The target is an NAD(P)-dependent oxidoreductase from Cystobacterineae: MDGGGGVAGHRGGAGGKTLVQLTSGSPADARGGLEWARAHGVDYLDAAILAYPAFVATDYATVYYAGARAVFDRHVETLQAIARNSVYVDEKIGSAATLDCAILEAYYGGSLALLHAAAMCQSEGLDPKAFFAQKNSFLGLISVTADAAQDMIGRDDFTGQQCSLNTHVAAIEHIVRLSTDARISARFPRELLENYRRALGAGLGEQELPAVFRTLKQDGV

The starting design is an 84-residue minibinder: MSEYPARAYRLSNGDVVLMYFDPDSGDVYDAIAPADGPDPDEFFDDVRAGRADDVEHLVIRISSESPAEVMRLLLEENGEPLDE

The two are predicted to dock like this:
Amino acid sequence: MDGGGGVAGHRGGAGGKTLVQLTSGSPADARGGLEWARAHGVDYLDAAILAYPAFVATDYATVYYAGARAVFDRHVETLQAIARNSVYVDEKIGSAATLDCAILEAYYGGSLALLHAAAMCQSEGLDPKAFFAQKNSFLGLISVTADAAQDMIGRDDFTGQQCSLNTHVAAIEHIVRLSTDARISARFPRELLENYRRALGAGLGEQELPAVFRTLKQDGV
Amino acid sequence: MSEYPARAYRLSNGDVVLMYFDPDSGDVYDAIAPADGPDPDEFFDDVRAGRADDVEHLVIRISSESPAEVMRLLLEENGEPLDE
């Protein structure tokens, strides 16, 4: 019996069965799994673990679930016994995978930024330890920006008085110049500059940094 | 101890759930010993022998190069084994 047949197999009087797909990958994979489950008369949850080994050593793994709320609730005690941080996200089957991918992009993108910044420091004879000593300051800026982005996206209003995109682009141009002059990779800061310049081209130059979100969505500006 | 992850958990209603990894399928299964039913150890022996009926209500399919390691990580973080 294949895995699908085993899950859908009958053990007499056992009642309905639930498949949990853990570490599914993409929202499209989650939708495919739900289609399979419906075709086989199986209840379905899609799940994502959002803590890699580095995070597990410091804290508890979190497992996010998407699918019918009634299905999650039927199994919640068992799921929480396995992973105490078992969290229901949404009924849309792709939502756990979406959240996982979004958090991972912030993690990998932010990590690349940190490593490139260290390379800039080293190329100018500054010990990278001096940059990492500023960790609380630059993470605090990112945290404030995340809060501002949440608020501005929710209101669909990116006006403010903190700092214009015109000013941010000028700062990024300096970063690209440093990288080019130092003959270290400029691929990352050029990609930053391109995205911010696209927002300028859409007329958002006087708006706050989170306005870049409007051109990232590819919906009009 | 066993190389394959398995843990038993007592639920709030007194039932005992065994979660166990099957290396043949690569999936994790449950088996539930009711609070007013047979001794959990006897019931789980029946499960391992293929004689139990009230099993496999929940199947966890782990998409990983090492499904057993993912499950071991989860069980070691949160599991409270019943066997002494």
């Amino acid at each position: 019996m294949d895995g699908g047949g085993g899950v859908a197999g009958h053990r007499g009087g056992a009642g309905g069965k639930t498949l949990v797909q853990l570490t599914s990958g993409s929202p499209a994979d989650a939708r495919g799994g739900l289609e399979w489950a419906r075709a086989h008369g199986v209840d379905y949850l899609d799940a994502a673990i959002l803590a890699y080994p580095a995070f597990v050593a410091t804290d508890y793994a979190t497992v996010y679930y998407a699918g019918a709320r009634a299905v999650f609730d039927r199994h919640v005690e068992t799921l929480q016994a396995i992973a105490r941080n078992s969290v229901y996200v949404d009924e849309k089957i792709g939502s756990a995978a979406t959240l996982d991918c979004a958090i991972l992009e912030a993690y990998y993108g932010g990590s690349l930024a940190l490593l490139h910044a260290a390379a800039m420091c080293q190329s100018e004879g500054l010990d990278p330890k001096a940059f990492f000593a500023q960790k609380n300051s630059f993470l605090g800026l990112i945290s404030v920006t995340a809060d501002a982005a949440q608020d501005m996206i929710g209101r669909d209003d990116f006006t403010g008085q903190q700092c214009s995109l015109n000013t941010h682009v000028a700062a990024i141009e300096h970063i690209v110049r440093l990288s080019t002059d130092a003959r270290i990779s400029a691929r990352f800061p050029r990609e930053l500059l391109e995205n911010y310049r696209r927002a300028l081209g859409a007329g958002l130059g006087e708006q706050e940094l989170p306005a870049v979100f409007r051109t990232l969505k590819q919906d009009g500006v | 101890m066993s190389e394959y992850p398995a843990r038993a958990y007592r639920l709030s209603n007194g039932d005992v759930v065994l979660m166990y990894f099957d290396p043949d399928s690569g999936d994790v299964y449950d088996a539930i010993a009711p609070a007013d039913g047979p001794d959990p150890d006897e019931f789980f022996d029946d499960v391992r022998a293929g004689r139990a009926d009230d099993v496999e209500h929940l199947v966890i399919r782990i998409s990983s190069e090492s499904p057993a390691e993912v499950m071991r990580l989860l069980l070691e973080e949160n599991g409270e084994p019943l066997d002494e």

The binder's fourth strand pairs, backbone to backbone, with target strand residues T18 to L22. Beside this pairing, the binder's sheet and second helix cover a largely nonpolar target surface that includes I49, T78, A81 and I82. All structures and binding outcomes here are computed, not measured. The starting design is the first running best, and edits carry forward only where stated.

## Design 1: L58->I

Binder L58, in the fourth strand, touches target T18, H75 and T78. Isoleucine here is predicted to be harmless. It meets target V20, H75 and L79, apparently trading one set of contacts for a comparable one.

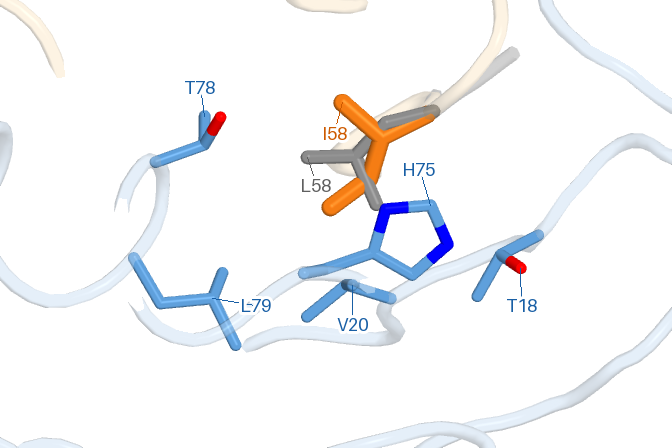
L58->I near target T18, V20, H75, T78 and L79, with the old side chain gray, the new one orange and target residues blue. In every panel, a dashed line is a polar contact in that particular model; the text goes by what most predictions agree on, which may be fewer bonds.

## Design 2: Y9->F, S12->N, D53->W

Binder Y9, in the first strand, rests against target A81 and I82. In the binder's loops, S12 hydrogen-bonds to target E77 and D53 has no steady partner. The combination is predicted to be harmless. F9 touches target T78 and A81, and N12 keeps the backbone bond to target E77. W53 lies against target R11, which loses its salt bridge to binder E56, so gains and losses may cancel.

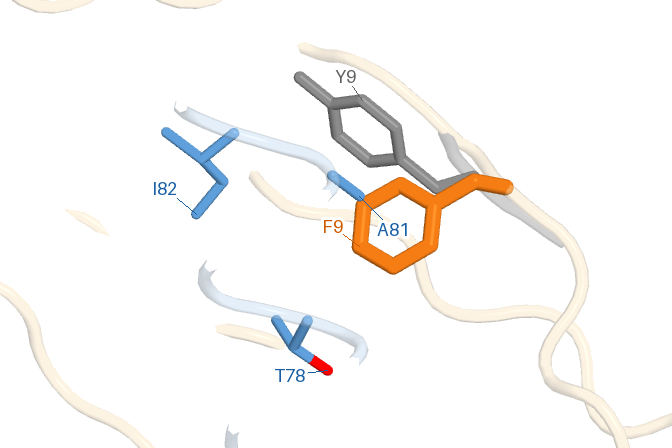
Y9->F with target T78, A81 and I82.

## Design 3: V70->L

Binder V70, in the second helix, only grazes target L22 and I49. The edit is predicted to be harmless. Leucine sits more fully against target I49, and binder E77 reaches target A57, but the added contact seems too modest to matter.

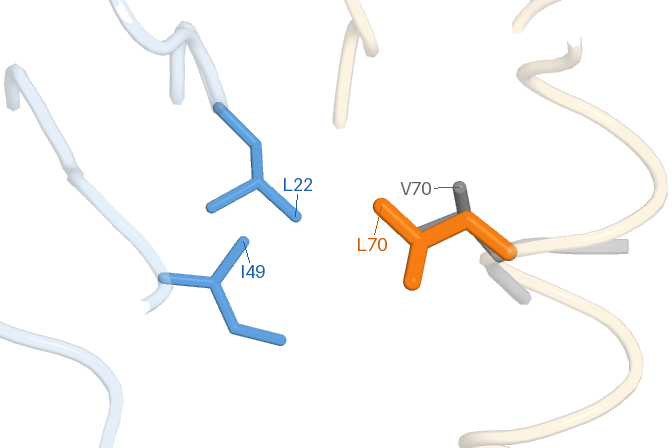
V70->L beside target L22 and I49.

## Design 4: S63->E

Just past the fourth strand, binder S63 hydrogen-bonds to target Q21, pairs with the backbone of L22 and touches T23. Glutamate is predicted to be harmless. It loses the bond to target Q21 but still touches it and keeps the backbone pairing, which probably matters more.

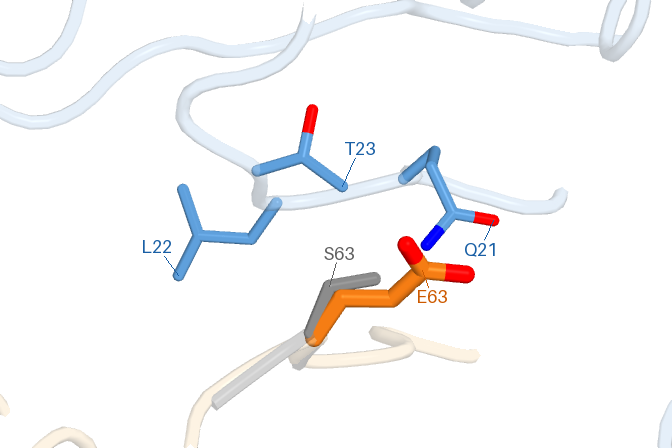
S63->E with target Q21, L22 and T23.

## Design 5: I60->D, I62->M, E77->N

In the fourth strand, binder I60 contacts target V20 and L22, and binder I62 also meets L22. Binder E77, in the second helix, touches target Y60 and A61 and bonds to the latter's backbone. Together the edits are predicted to be very harmful. The binder can no longer be placed reliably, so its new contacts are unknown. Burying aspartate's charge against nonpolar side chains is a plausible cause, though no edit is tested alone.

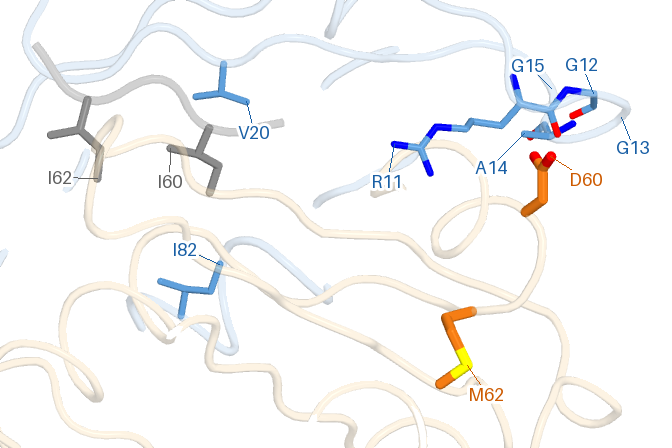
I60->D and I62->M laid onto the earlier design's pose, with target R11 to G15, V20 and I82.

## Design 6: N78->F

Binder N78, in the second helix, touches target I82 and A83 and hydrogen-bonds to the I82 backbone. The swap is predicted to be harmless. The ring reaches target I49, A51, V56, A61 and A83, and binder G79 now bonds to the target I82 backbone. Broader nonpolar contact may only make up for what asparagine provides.

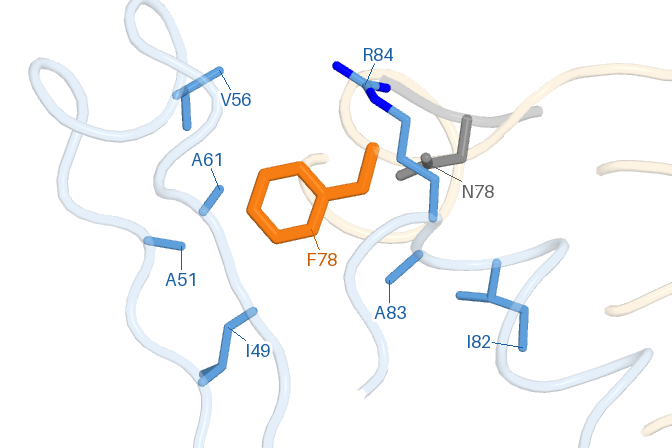
N78->F among target I49, A51, V56, A61, I82 and A83.

## Design 7: R61->T, S63->E, L74->A

Binder R61, in the fourth strand, pairs with target V20 and L22 and bonds to G3 and Q21. Binder S63 contacts target Q21 to T23, and binder L74, in the second helix, leans on target I49 and I82. This set is predicted to be harmful. The backbone pairing survives, but the pose shifts, T61 loses the bonds to target G3 and Q21, and A74 scarcely reaches target I82. Since S63->E is tolerated alone, the likelier cause is shortening binder residue 61, 74 or both.

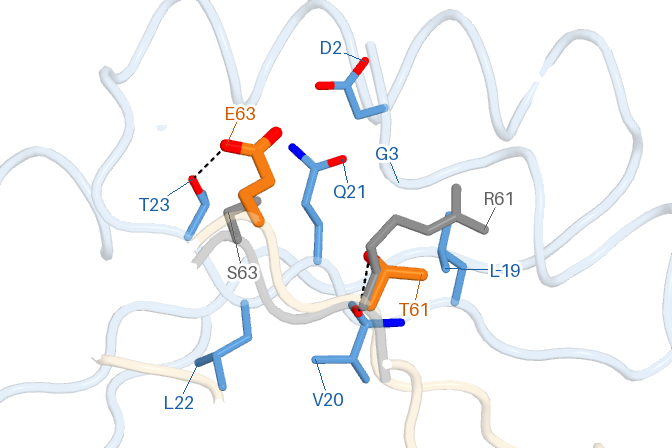
R61->T and S63->E with target D2, G3 and L19 to T23.

## Design 8: L74->I

Binder L74, against target I49 and I82, now changes alone. Isoleucine is predicted to be harmless. It keeps both contacts, suggesting that nonpolar bulk matters more here than branching.

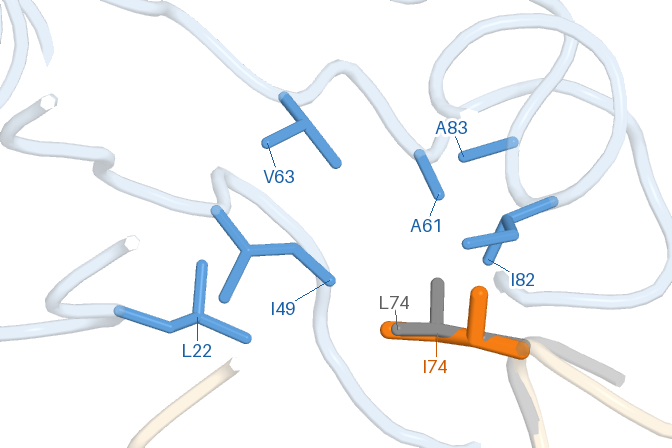
L74->I with target L22, I49, A61, V63, I82 and A83.

## Design 9: G79->M

Binder G79, in the loop after the second helix, brushes target A81. The prediction is that methionine is harmless. It finds no steady target contact, which probably explains the lack of effect.

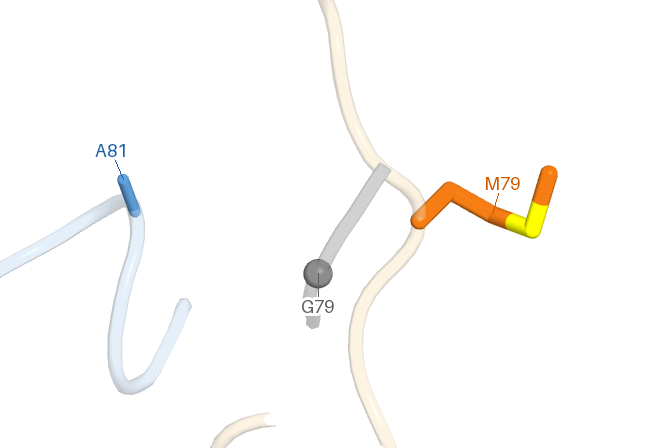
G79->M near target A81.

## Design 10: L11->K, S12->I, L73->Q

Binder L11, in the first strand, and its neighbor S12 both contact target E77, while binder L73, in the second helix, has no steady partner. These edits are predicted to be harmless. K11 touches target E77 without forming a salt bridge, and I12 keeps the backbone bond to it, which may explain why different side chains fit there. Q73 stays out of contact.

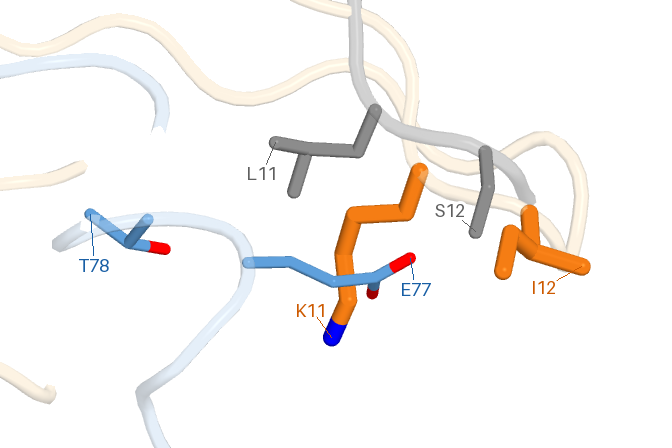
S12->I and L11->K with target E77 and T78.

## Design 11: L73->F

Binder L73 makes no lasting target contact in the running best. Phenylalanine is predicted to be harmless. The ring reaches target V56 and A61, and the contacts do not explain why this brings no gain.

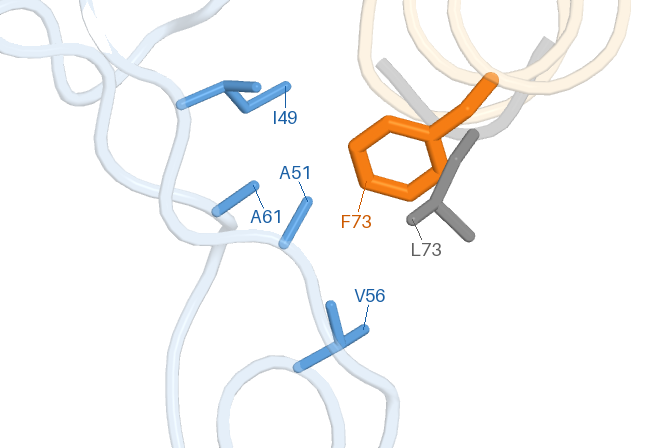
L73->F with target I49, A51, V56 and A61.

## Design 12: V59->D

Binder V59, in the fourth strand, touches target V7 and L19 while its backbone pairs with T18 and V20. The edit is predicted to be very helpful, and this design becomes the running best. D59 keeps the pairing and forms a salt bridge with target K17. The pose shifts: binder L11 moves from target E77 to A81 and I82, and binder D15 bonds to target T78.

Side chains alternate sides along a strand, so position 59 faces away from the nonpolar patch under binder I60 and can plausibly accept a charge. The gain may owe as much to the resettled pose as to the salt bridge.

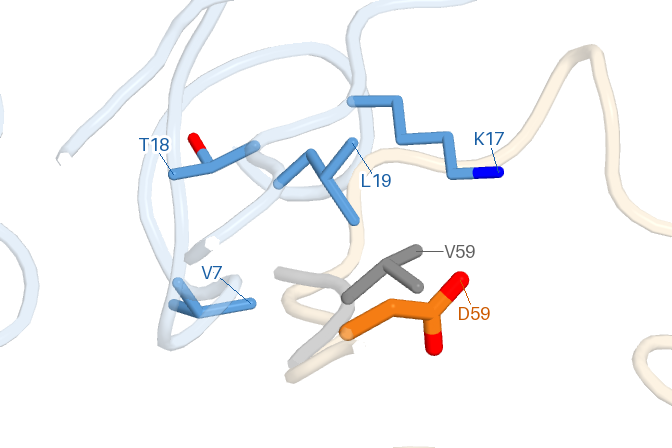
V59->D with target V7, K17, T18 and L19.

## Design 13: H57->Y, P67->D, L74->F

In the new running best, binder H57 in the fourth strand touches target K17 and pairs with T18. In the second helix, binder P67 grazes target S24 and I49, and binder L74 now meets target V56 and A83. The trio is predicted to be helpful, and all three edits join D59 in the running best.

Y57 keeps the histidine's contacts, while D67 hydrogen-bonds to target T23 and touches I49. F74 nestles among target I49, V56, A61, V63, I82 and A83. Filling this nonpolar pocket is a plausible reason for the gain, but the edits' contributions cannot be separated.

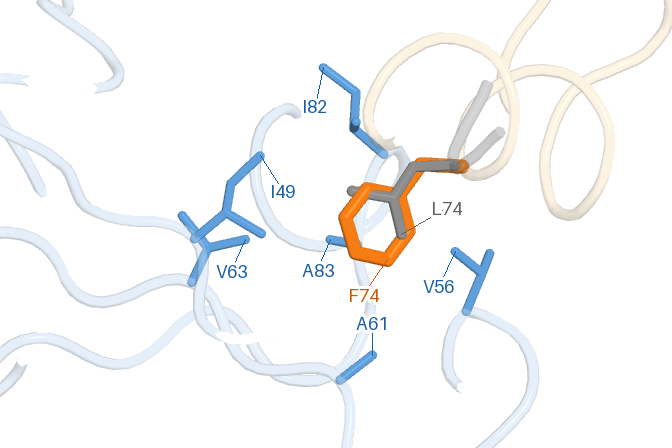
L74->F among target I49, V56, A61, V63, I82 and A83.

## Design 14: R48->I

Binder R48, in the first helix, skims target G5, V7 and A8. Replacing it is predicted to be harmless. I48 only brushes target R11, so the position seems peripheral. Binder D67 loses its bond to target T23 at no evident cost.

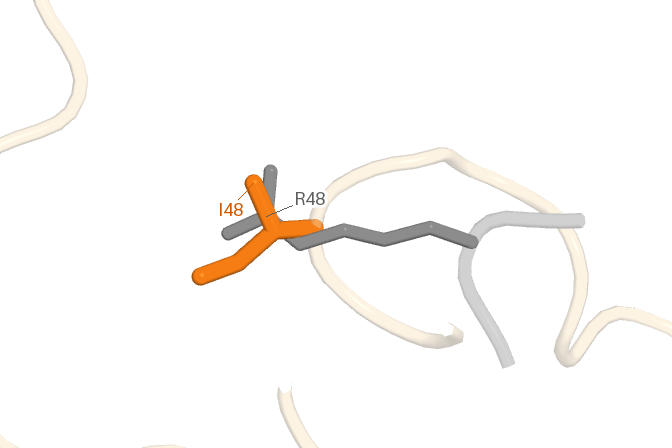
R48->I with the old binder laid onto the new pose and no target residue close enough to draw.

## Design 15: A52->E

Binder A52 lies in a loop with no steady target contact. Glutamate there is predicted to be harmless. It finds no partner either, and its charge probably stays in solvent.

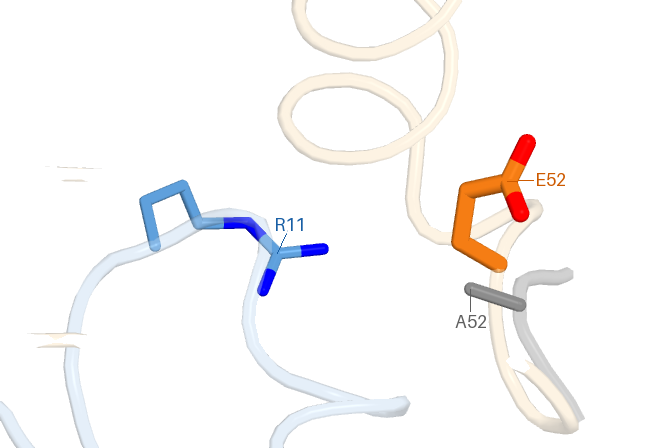
A52->E with target R11.

## Design 16: I32->L, A52->S, S64->T

Binder I32, in the third strand, rests on target T78. Among the binder's loop residues, A52 has no steady partner and S64 grazes target T23. Changing all three is predicted to be harmless. L32 only skims target T78 and I82, and neither loop residue holds a contact. The pose shifts and binder Y57 moves from target K17 to H75 and T78, perhaps compensating.

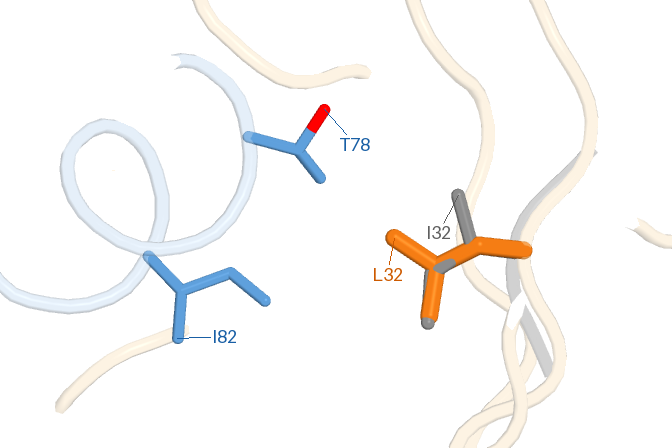
I32->L with target T78 and I82.

## Design 17: D59->M

Binder D59 forms a salt bridge with target K17 and pairs with T18 and V20. Methionine is predicted to be harmless, and the running best keeps aspartate. M59 retains the backbone pairing, while binder D53 takes over the salt bridge. A charge at 59 thus appears dispensable, either because another residue can supply it or because the earlier gain comes mainly from replacing valine.

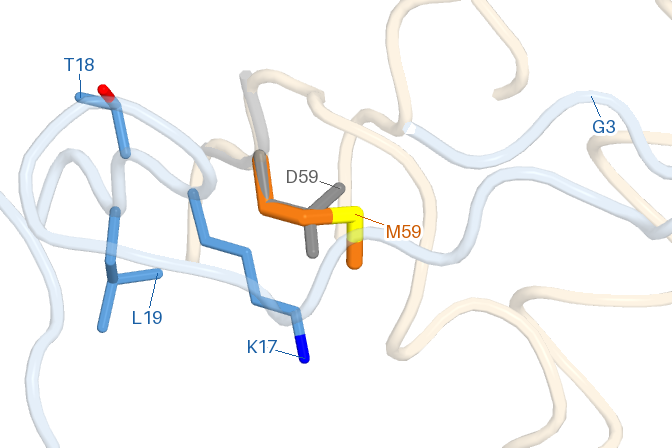
D59->M with target G3, K17, T18 and L19.

## The overall best

The best is design 13, which differs from the start by H57->Y, V59->D, P67->D and L74->F: MSEYPARAYRLSNGDVVLMYFDPDSGDVYDAIAPADGPDPDEFFDDVRAGRADDVEYLDIRISSESDAEVMRLFLEENGEPLDE

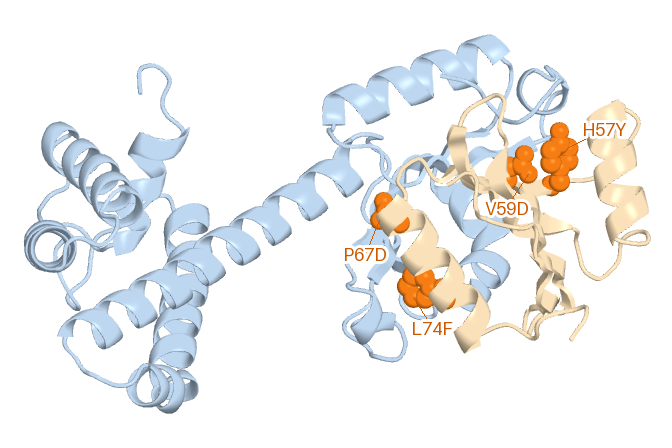
The whole final complex, with the target pale blue, the binder pale orange and side chains that differ from the start as orange spheres.

## What the target wants

The predictions favor a binder strand, positions 57 to 61, whose backbone pairs with target T18, V20 and L22. Nonpolar side chains at binder 58, 60 and 62 cover the surface around target H75, V20 and L22. On the strand's other face, aspartate or methionine is favored over valine at 59, and in both cases an acidic binder residue pairs with target K17. Binder R61 lies along target L19 and Q21.

On the binder's second helix, the predictions favor a bulky nonpolar residue at 74, facing target I49, V56 and I82. Leucine and isoleucine perform alike, and phenylalanine belongs to the best combination, along with Y57 and D67. Binder L11, M71 and L75 also surround target I82.

The changes to avoid are a charge at binder 60 and shortened side chains at 61 and 74, although each warning rests on a combined edit. Extra bulk at binder 70, 73 or 78 brings no predicted gain in the starting design, and the edits tried at outlying positions 48, 52 and 79 make little difference.